# Side-chain swaps in a nanobody against a Legionella DUF2188 protein

The target is a DUF2188 domain-containing protein from Legionella.

Target sequence: MNTNDYHVVPNNKIGGSDVKREQASRASRHFETQQKAIDAARKMSRRERTELFIHGMDGKILRRDSHGHDPVSSKG

Starting nanobody, numbered sequentially along the chain: QVQLVESGGGLVQPGRSLRLSCAASGYISRILYSAWYRQAPGKQRELVASILFDGETYYADSVKGRFTISRDNGKNTVYLQMNSLKPEDTAVYYCNVNGNDYWGQGTQVTVSS

Predicted starting complex, target first:
Amino acid sequence: MNTNDYHVVPNNKIGGSDVKREQASRASRHFETQQKAIDAARKMSRRERTELFIHGMDGKILRRDSHGHDPVSSKG
Amino acid sequence: QVQLVESGGGLVQPGRSLRLSCAASGYISRILYSAWYRQAPGKQRELVASILFDGETYYADSVKGRFTISRDNGKNTVYLQMNSLKPEDTAVYYCNVNGNDYWGQGTQVTVSS
Repeated sequence: MNTNDYHVVPNNKIGGSDVKREQASRASRHFETQQKAIDAARKMSRRERTELFIHGMDGKILRRDSHGHDPVSSKG
Repeated sequence: QVQLVESGGGLVQPGRSLRLSCAASGYISRILYSAWYRQAPGKQRELVASILFDGETYYADSVKGRFTISRDNGKNTVYLQMNSLKPEDTAVYYCNVNGNDYWGQGTQVTVSS
């Protein structure tokens, strides 16, 4: 079973960040800021029940948002 | 659980080349981020190069133009081609996948006359 998760990756050439899918080649969408990219990717990730990975400037995975499901303790 | 096996290190003269390999096994169905780090005696482990699932790469300034990170599509193997080696490249080299806290034993690279 293939998961086609969302990734927010900095764009070192033009600034901002791109939203990319693991299995959808050339389907990236560019956003002026990381936060705008995260907001868009989070909506899509939650709708499709995938994970969302946020990457740093060197590609390292900085954050993982699992499934887009609301966890039991989401209100804290 | 993940197992990482680094190989390809050795003793070489300055200016020569080495190619390091990292085989990842265990519960790794997908490699989203791969990296090579190195650690010289008395120093902290430092990032050398990384590569994302879509092929984008990053290099430390000290190795740009000399080292190339790559991976096999469909295999859990990551490579580091090291050209024009210098004595300051002497270190134990470690790979990392997906930023996990699992590390192999590393492979020693020694660059000396």

Every structure and binding outcome here was predicted by computation, not measured.

## The CDR2 loop

Round 1 put phenylalanine in place of the binder's Leu52, and the predicted effect was negative. Leucine had rested against the target's Val9 and Gly59, whereas the variant could not be placed reliably on the target. A broad, rigid ring may have been too much for that space. The starting design remained the running best.

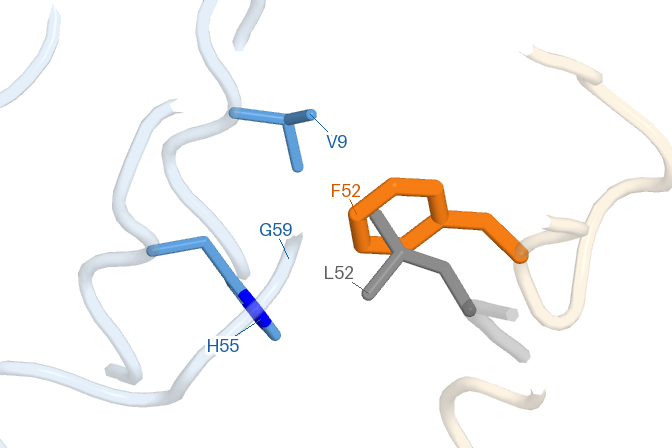
Phenylalanine in place of Leu52 near target Val9, His55 and Gly59, with the old side chain gray, the new one orange and target residues blue. Here and below, any dashes link polar atoms that lie close in one sampled model; the description keeps to bonds found in a majority of the models.

With glutamate in place of the binder's Asp54, the round 2 design was less likely to bind, by the model, and was dropped. Aspartate had formed a salt bridge with the target's Lys20, and after the swap the binding position was uncertain. The charge was unchanged, so the extra length and flexibility were the likelier problem.

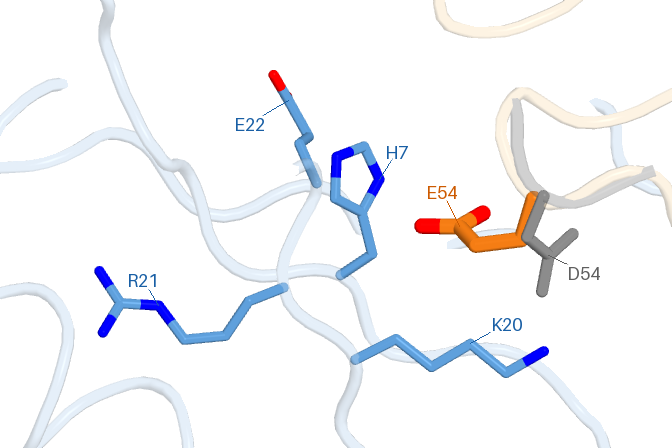
Glutamate in place of Asp54, laid onto the earlier pose, with target His7, Lys20, Arg21 and Glu22.

Round 3 combined glutamine in place of the binder's Phe53 with glutamate in place of Asp54. The predicted effect was negative, and neither was kept. The ring had lain against target His7 and Glu22, but glutamine only grazed target Lys20, with which Glu54 formed a salt bridge. The nanobody settled differently: its Arg30 lost salt bridges to target Asp5 and Glu22, and its Leu32 left the target's own Phe53 for Lys20. Binder Tyr33 gained contact with target His55 and a hydrogen bond to the Gly59 backbone, which apparently did not make up for the losses.

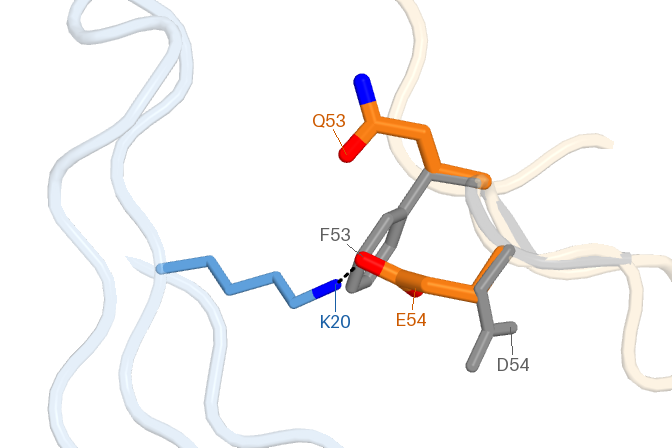
Glutamine in place of Phe53 and glutamate in place of Asp54 near target Lys20, with the old binder laid onto the new pose.

Histidine in place of the binder's Phe53, in round 4, had a strongly negative predicted effect and was discarded. No dependable complex emerged. Histidine is aromatic too, but smaller and more polar, which suggests that covering target His7 and Glu22 took more than just a flat ring.

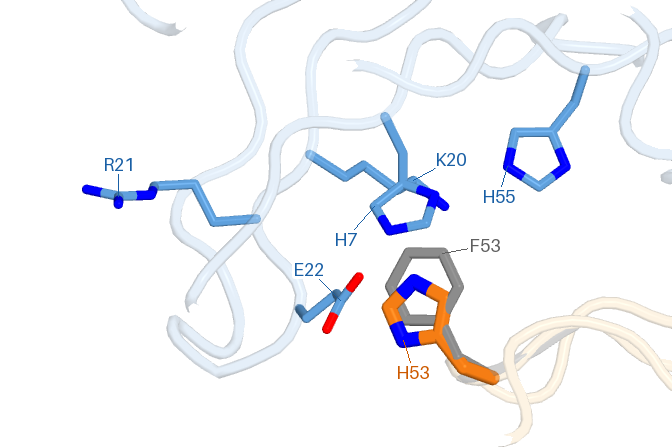
Histidine in place of Phe53, laid onto the earlier pose, with target His7, Lys20, Glu22 and His55.

## CDR1 and the base of CDR2

Round 5 introduced threonine in place of Leu32 and glutamate in place of Tyr33, both in the binder's CDR1. By the model, this design was far less likely to bind. Leucine had touched target His7, Glu22, Phe53 and Ile61, while tyrosine had lain along target Gly59, Lys60 and Ile61. The variant had no well-defined position. Losing so much nonpolar surface was a plausible cause, though the swaps could not be judged separately, and both were dropped.

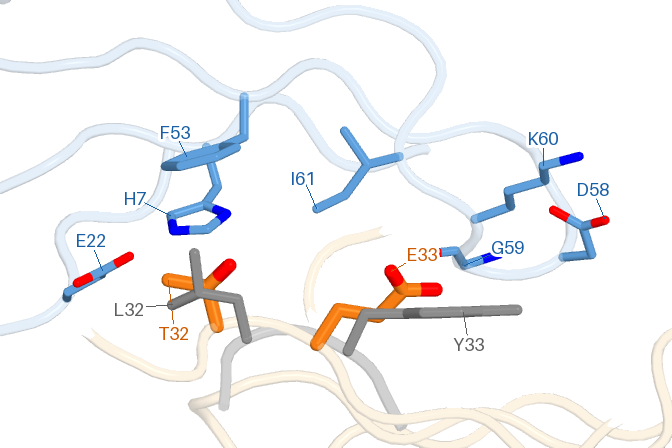
Threonine in place of Leu32 and glutamate in place of Tyr33, with target His7, Glu22, Phe53, Gly59, Lys60 and Ile61.

In round 6, methionine in place of the binder's Tyr27 left the predicted chance of binding about the same. Neither side chain made lasting contact with the target, so this CDR1 position seemed to lie outside the interface. The running best kept its tyrosine.

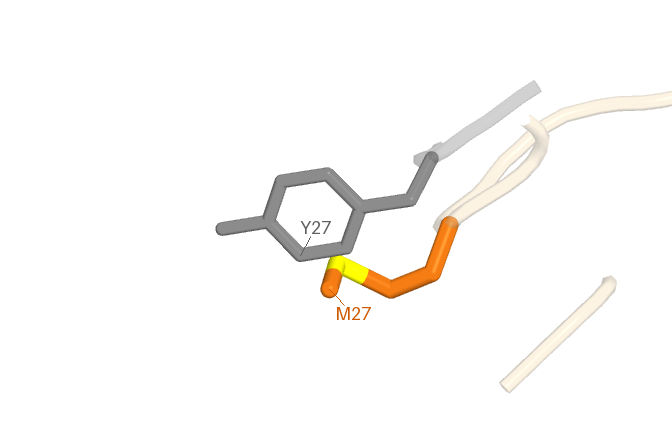
Methionine in place of Tyr27, with no target residue close enough to draw.

For round 7, the binder took glutamine in place of Tyr33 and aspartate in place of Ser50, with a strongly negative predicted effect. Ser50, at the base of CDR2, had hydrogen-bonded to the backbone of target Asp58, on the same loop that Tyr33 covered. Both swaps thus altered the hold on that loop, and the model could no longer settle on a complex. Neither was kept.

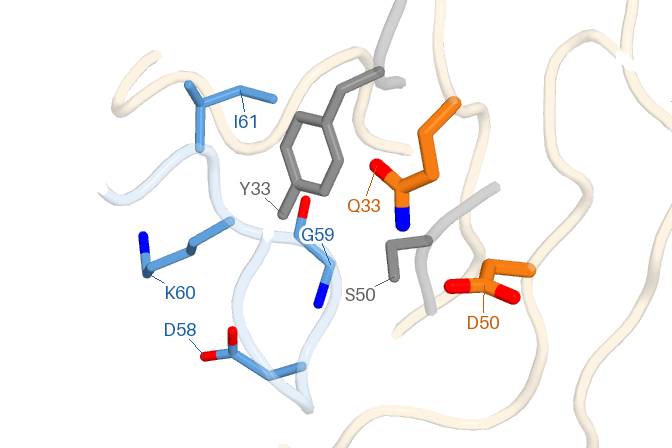
Glutamine in place of Tyr33 and aspartate in place of Ser50, beside target Asp58, Gly59, Lys60 and Ile61.

Lysine in place of Ser50 and asparagine in place of Leu52 made the round 8 binder much less likely to bind, by the model. Its placement was unreliable. Lysine might seem a natural partner for target Asp58, but serine had bonded to that residue's backbone, where a long side chain may not fit. Asparagine also put a polar group where leucine had met target Val9. Either could have been responsible, and both were discarded.

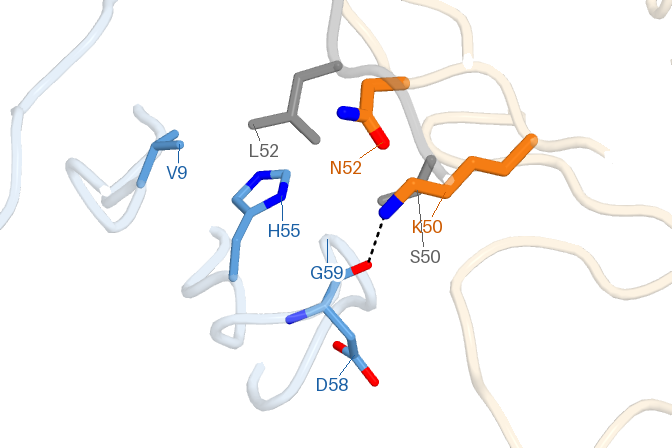
Lysine in place of Ser50 and asparagine in place of Leu52, with target Val9, His55, Asp58 and Gly59.

Round 9 tested aspartate in place of the binder's Ser50 alone. The predicted effect was strongly negative, so serine stayed. Again there was no trustworthy complex, meaning that this swap could have accounted for round 7 by itself. A charged aspartate cannot donate a hydrogen bond as serine's hydroxyl can, and it may also have been repelled by target Asp58.

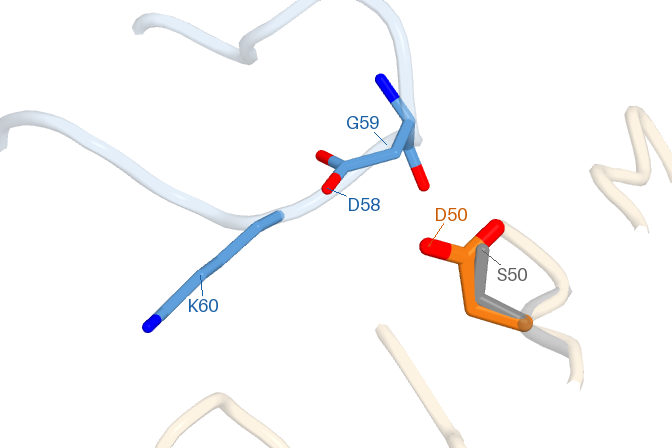
Aspartate in place of Ser50, laid onto the earlier pose, with target Asp58, Gly59 and Lys60.

Round 10 paired arginine in place of the binder's Ser50 with leucine in place of its Phe53, and the model found binding far less likely. No clear arrangement replaced the hydrogen bond to target Asp58 or the ring's contacts with target His7 and Glu22. Leucine kept the hydrophobic character without the flat face, and arginine added considerable bulk, but their separate costs were unknown. The pair was dropped.

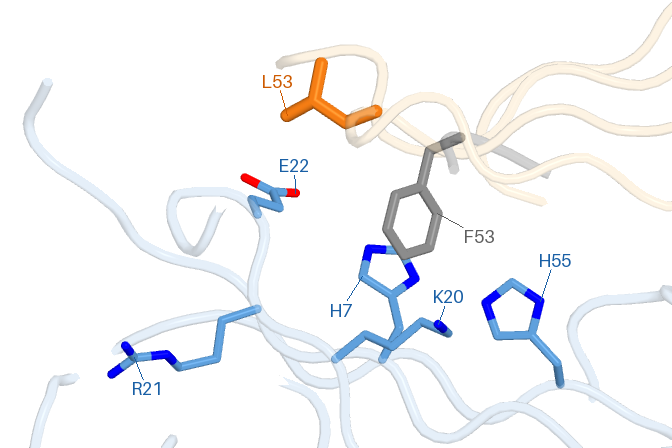
Leucine in place of Phe53, with target His7, Lys20, Glu22 and His55.

In round 11 the binder carried leucine in place of Tyr33, and the predicted effect was negative. The nanobody's position became uncertain, so a hydrophobic side chain was evidently not enough here. Tyrosine's shape, and perhaps its hydroxyl, seemed to suit the target's Gly59 to Ile61 stretch. The starting design was still the running best.

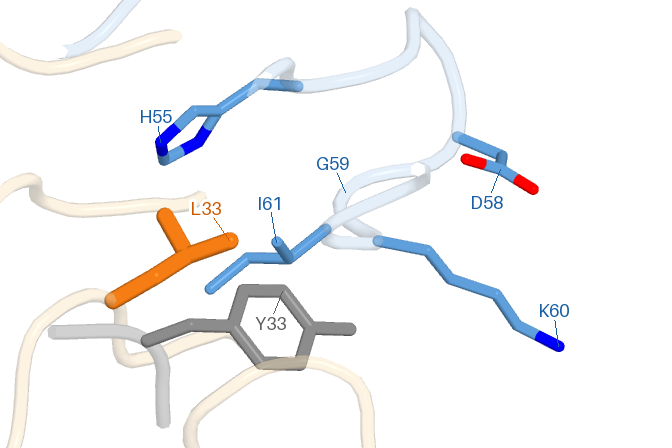
Leucine in place of Tyr33, with target His55, Gly59, Lys60 and Ile61.

## CDR3 and the aromatic contacts

Round 12 put serine in place of Gly99 in the binder's CDR3. The predicted effect was positive, and this design became the running best. Glycine had made no consistent contact, whereas serine nestled against target Lys60 and Ile61 and hydrogen-bonded to the Ile61 backbone. Binder Arg30 also gained packing against target Glu22. The likely explanation was that a small polar residue gave CDR3 a foothold on the loop already held by Tyr33 and Ser50, without crowding it.

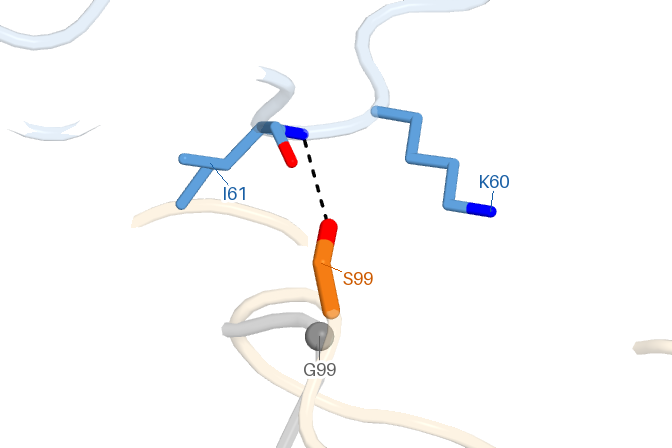
Serine in place of Gly99, next to target Lys60 and Ile61.

Round 13 added phenylalanine in place of the binder's Tyr33 and tyrosine in place of its Phe53. Compared with the new running best, the result was far less likely to bind, by the model, and was set aside. One hydroxyl had been removed beside target Gly59 to Ile61 and another added beside His7 and Glu22, yet no convincing complex remained. At least one site appeared sensitive to that small difference, though the paired swaps did not reveal which.

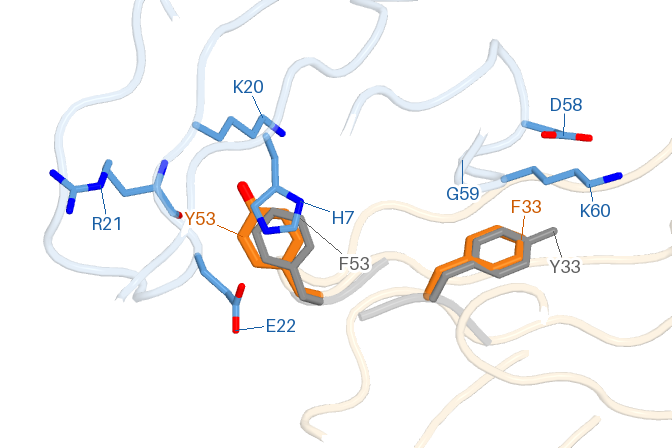
Phenylalanine in place of Tyr33 and tyrosine in place of Phe53, laid onto the earlier pose, with target His7, Glu22, Gly59 and Lys60.

## CDR2 and the neighboring framework

Arginine in place of the binder's Ser50, without a partner swap, had a negative predicted effect in round 14. Arginine preserved the hydrogen bond to the target's Asp58 backbone and also touched Gly59. However, the binder's framework residue Leu47 lost contact with target Asp58, and its Tyr58 lost contact with target Met57. The longer side chain probably held these neighbors away from the loop, and serine was retained.

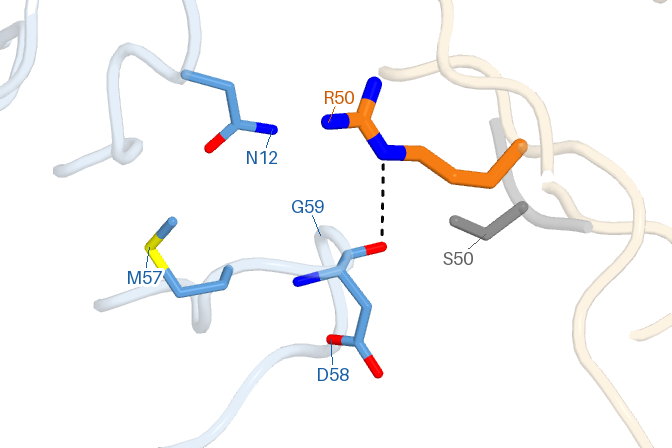
Arginine in place of Ser50, with target Asn12, Met57, Asp58 and Gly59.

Round 15 brought isoleucine in place of Leu52 and asparagine in place of Asp54. By the model, this nanobody was more likely to bind, and both swaps joined Ser99 in the running best. Isoleucine kept leucine's contacts with target Val9 and Gly59. Asparagine gave up the salt bridge and only brushed target Lys20, although binder Glu56 still paired with that lysine. Meanwhile, the binder's Phe53, between the swaps, extended its contacts to target Val9 and His55. Better seating of that ring may have outweighed the lost charge pair, but neither swap could be credited alone.

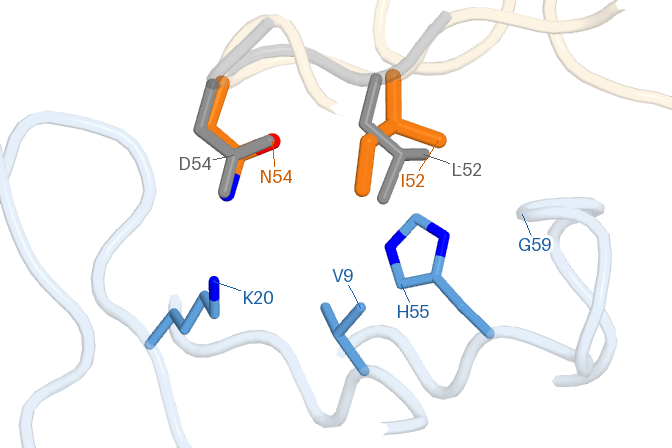
Isoleucine in place of Leu52 and asparagine in place of Asp54, with target Val9, Lys20, His55 and Gly59.

In round 16, the binder received serine in place of Phe53 and isoleucine in place of Glu56. The predicted effect was strongly negative, and both were rejected. Serine hydrogen-bonded to target Lys20 but lacked the ring's contacts with His7, Val9, Glu22 and His55. Isoleucine touched target Asn12 and Asp58 instead of forming a salt bridge with Lys20.

The nanobody also moved. Its Leu47 and Tyr58 reached target Lys60 and its Ile52 reached His55, while its Leu32 lost target Ile61 and its Tyr33 lost Gly59 and Lys60. The new contacts were apparently poor substitutes for the central ones.

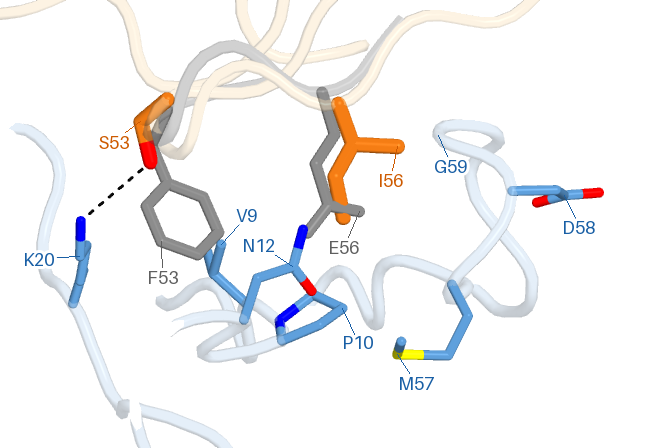
Serine in place of Phe53 and isoleucine in place of Glu56, with the old binder laid onto the new pose near target Val9, Asn12, Lys20 and Asp58.

Round 17 put tyrosine in place of the binder's Ser50, making binding much less likely, by the model. The ring lay against target Asp58 and Gly59 without serine's hydrogen bond, although binder Tyr33 now bonded to the Asp58 backbone. Binder Ile52 lost target Gly59, and binder Tyr58 lost target Asp58. As with arginine, bulk here seemed to cost the neighbors their contacts, so the running best stood.

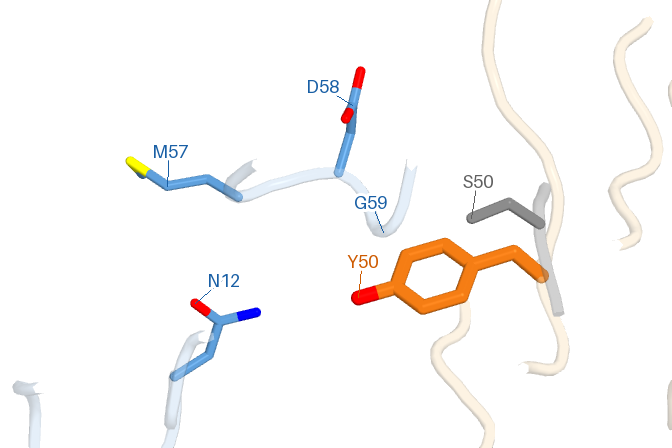
Tyrosine in place of Ser50, with target Asn12, Met57, Asp58 and Gly59.

## The whole interface

The best design overall came from round 15 and carried Ile52, Asn54 and Ser99. By the model, it was far more likely to bind than the starting nanobody, though its predicted interface was only moderately confident.

Final sequence: QVQLVESGGGLVQPGRSLRLSCAASGYISRILYSAWYRQAPGKQRELVASIIFNGETYYADSVKGRFTISRDNGKNTVYLQMNSLKPEDTAVYYCNVNSNDYWGQGTQVTVSS

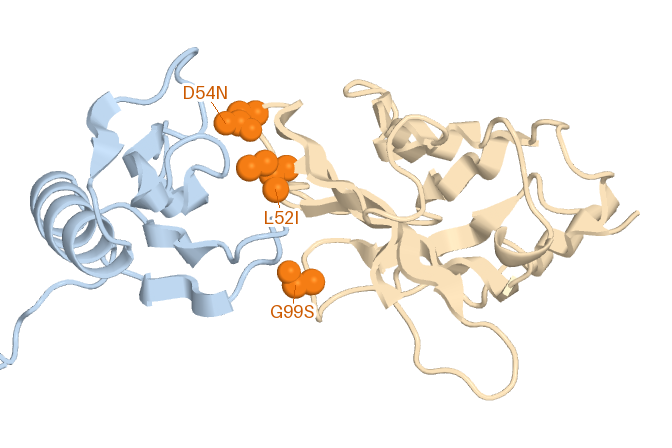
The final complex, with the target pale blue, the binder pale orange and the side chains that differ from the start as orange spheres.

On the target's strand surface around His7, Val9, Phe53 and His55, the predictions favored nonpolar cover from binder Leu32, Ile52 and Phe53. Every design that replaced the binder's Phe53 fared worse, though only histidine was tested alone. Position 52 appeared to suit a branched aliphatic side chain better than a ring.

Along the target's Met57 to Ile61 loop, they favored tyrosine at binder position 33 and small serines at 50 and 99, each serine hydrogen-bonding to the target backbone. Binder Leu47 and Tyr58 supported this contact, and bulky or acidic residues at 50 were disfavored.

Salt bridges linked binder Arg30 to target Asp5 and Glu22, and binder Glu56 to target Lys20. Neither binder residue was swapped alone, and Arg30 also sat near the like-charged target Arg64. Position 54 did not need a charge, at least alongside Ile52, and a short side chain seemed preferable to glutamate. Overall, the predictions favored preserving the hydrophobic center and adding small backbone-binding groups, while avoiding polar replacements in that center and bulk that crowds the target's loop.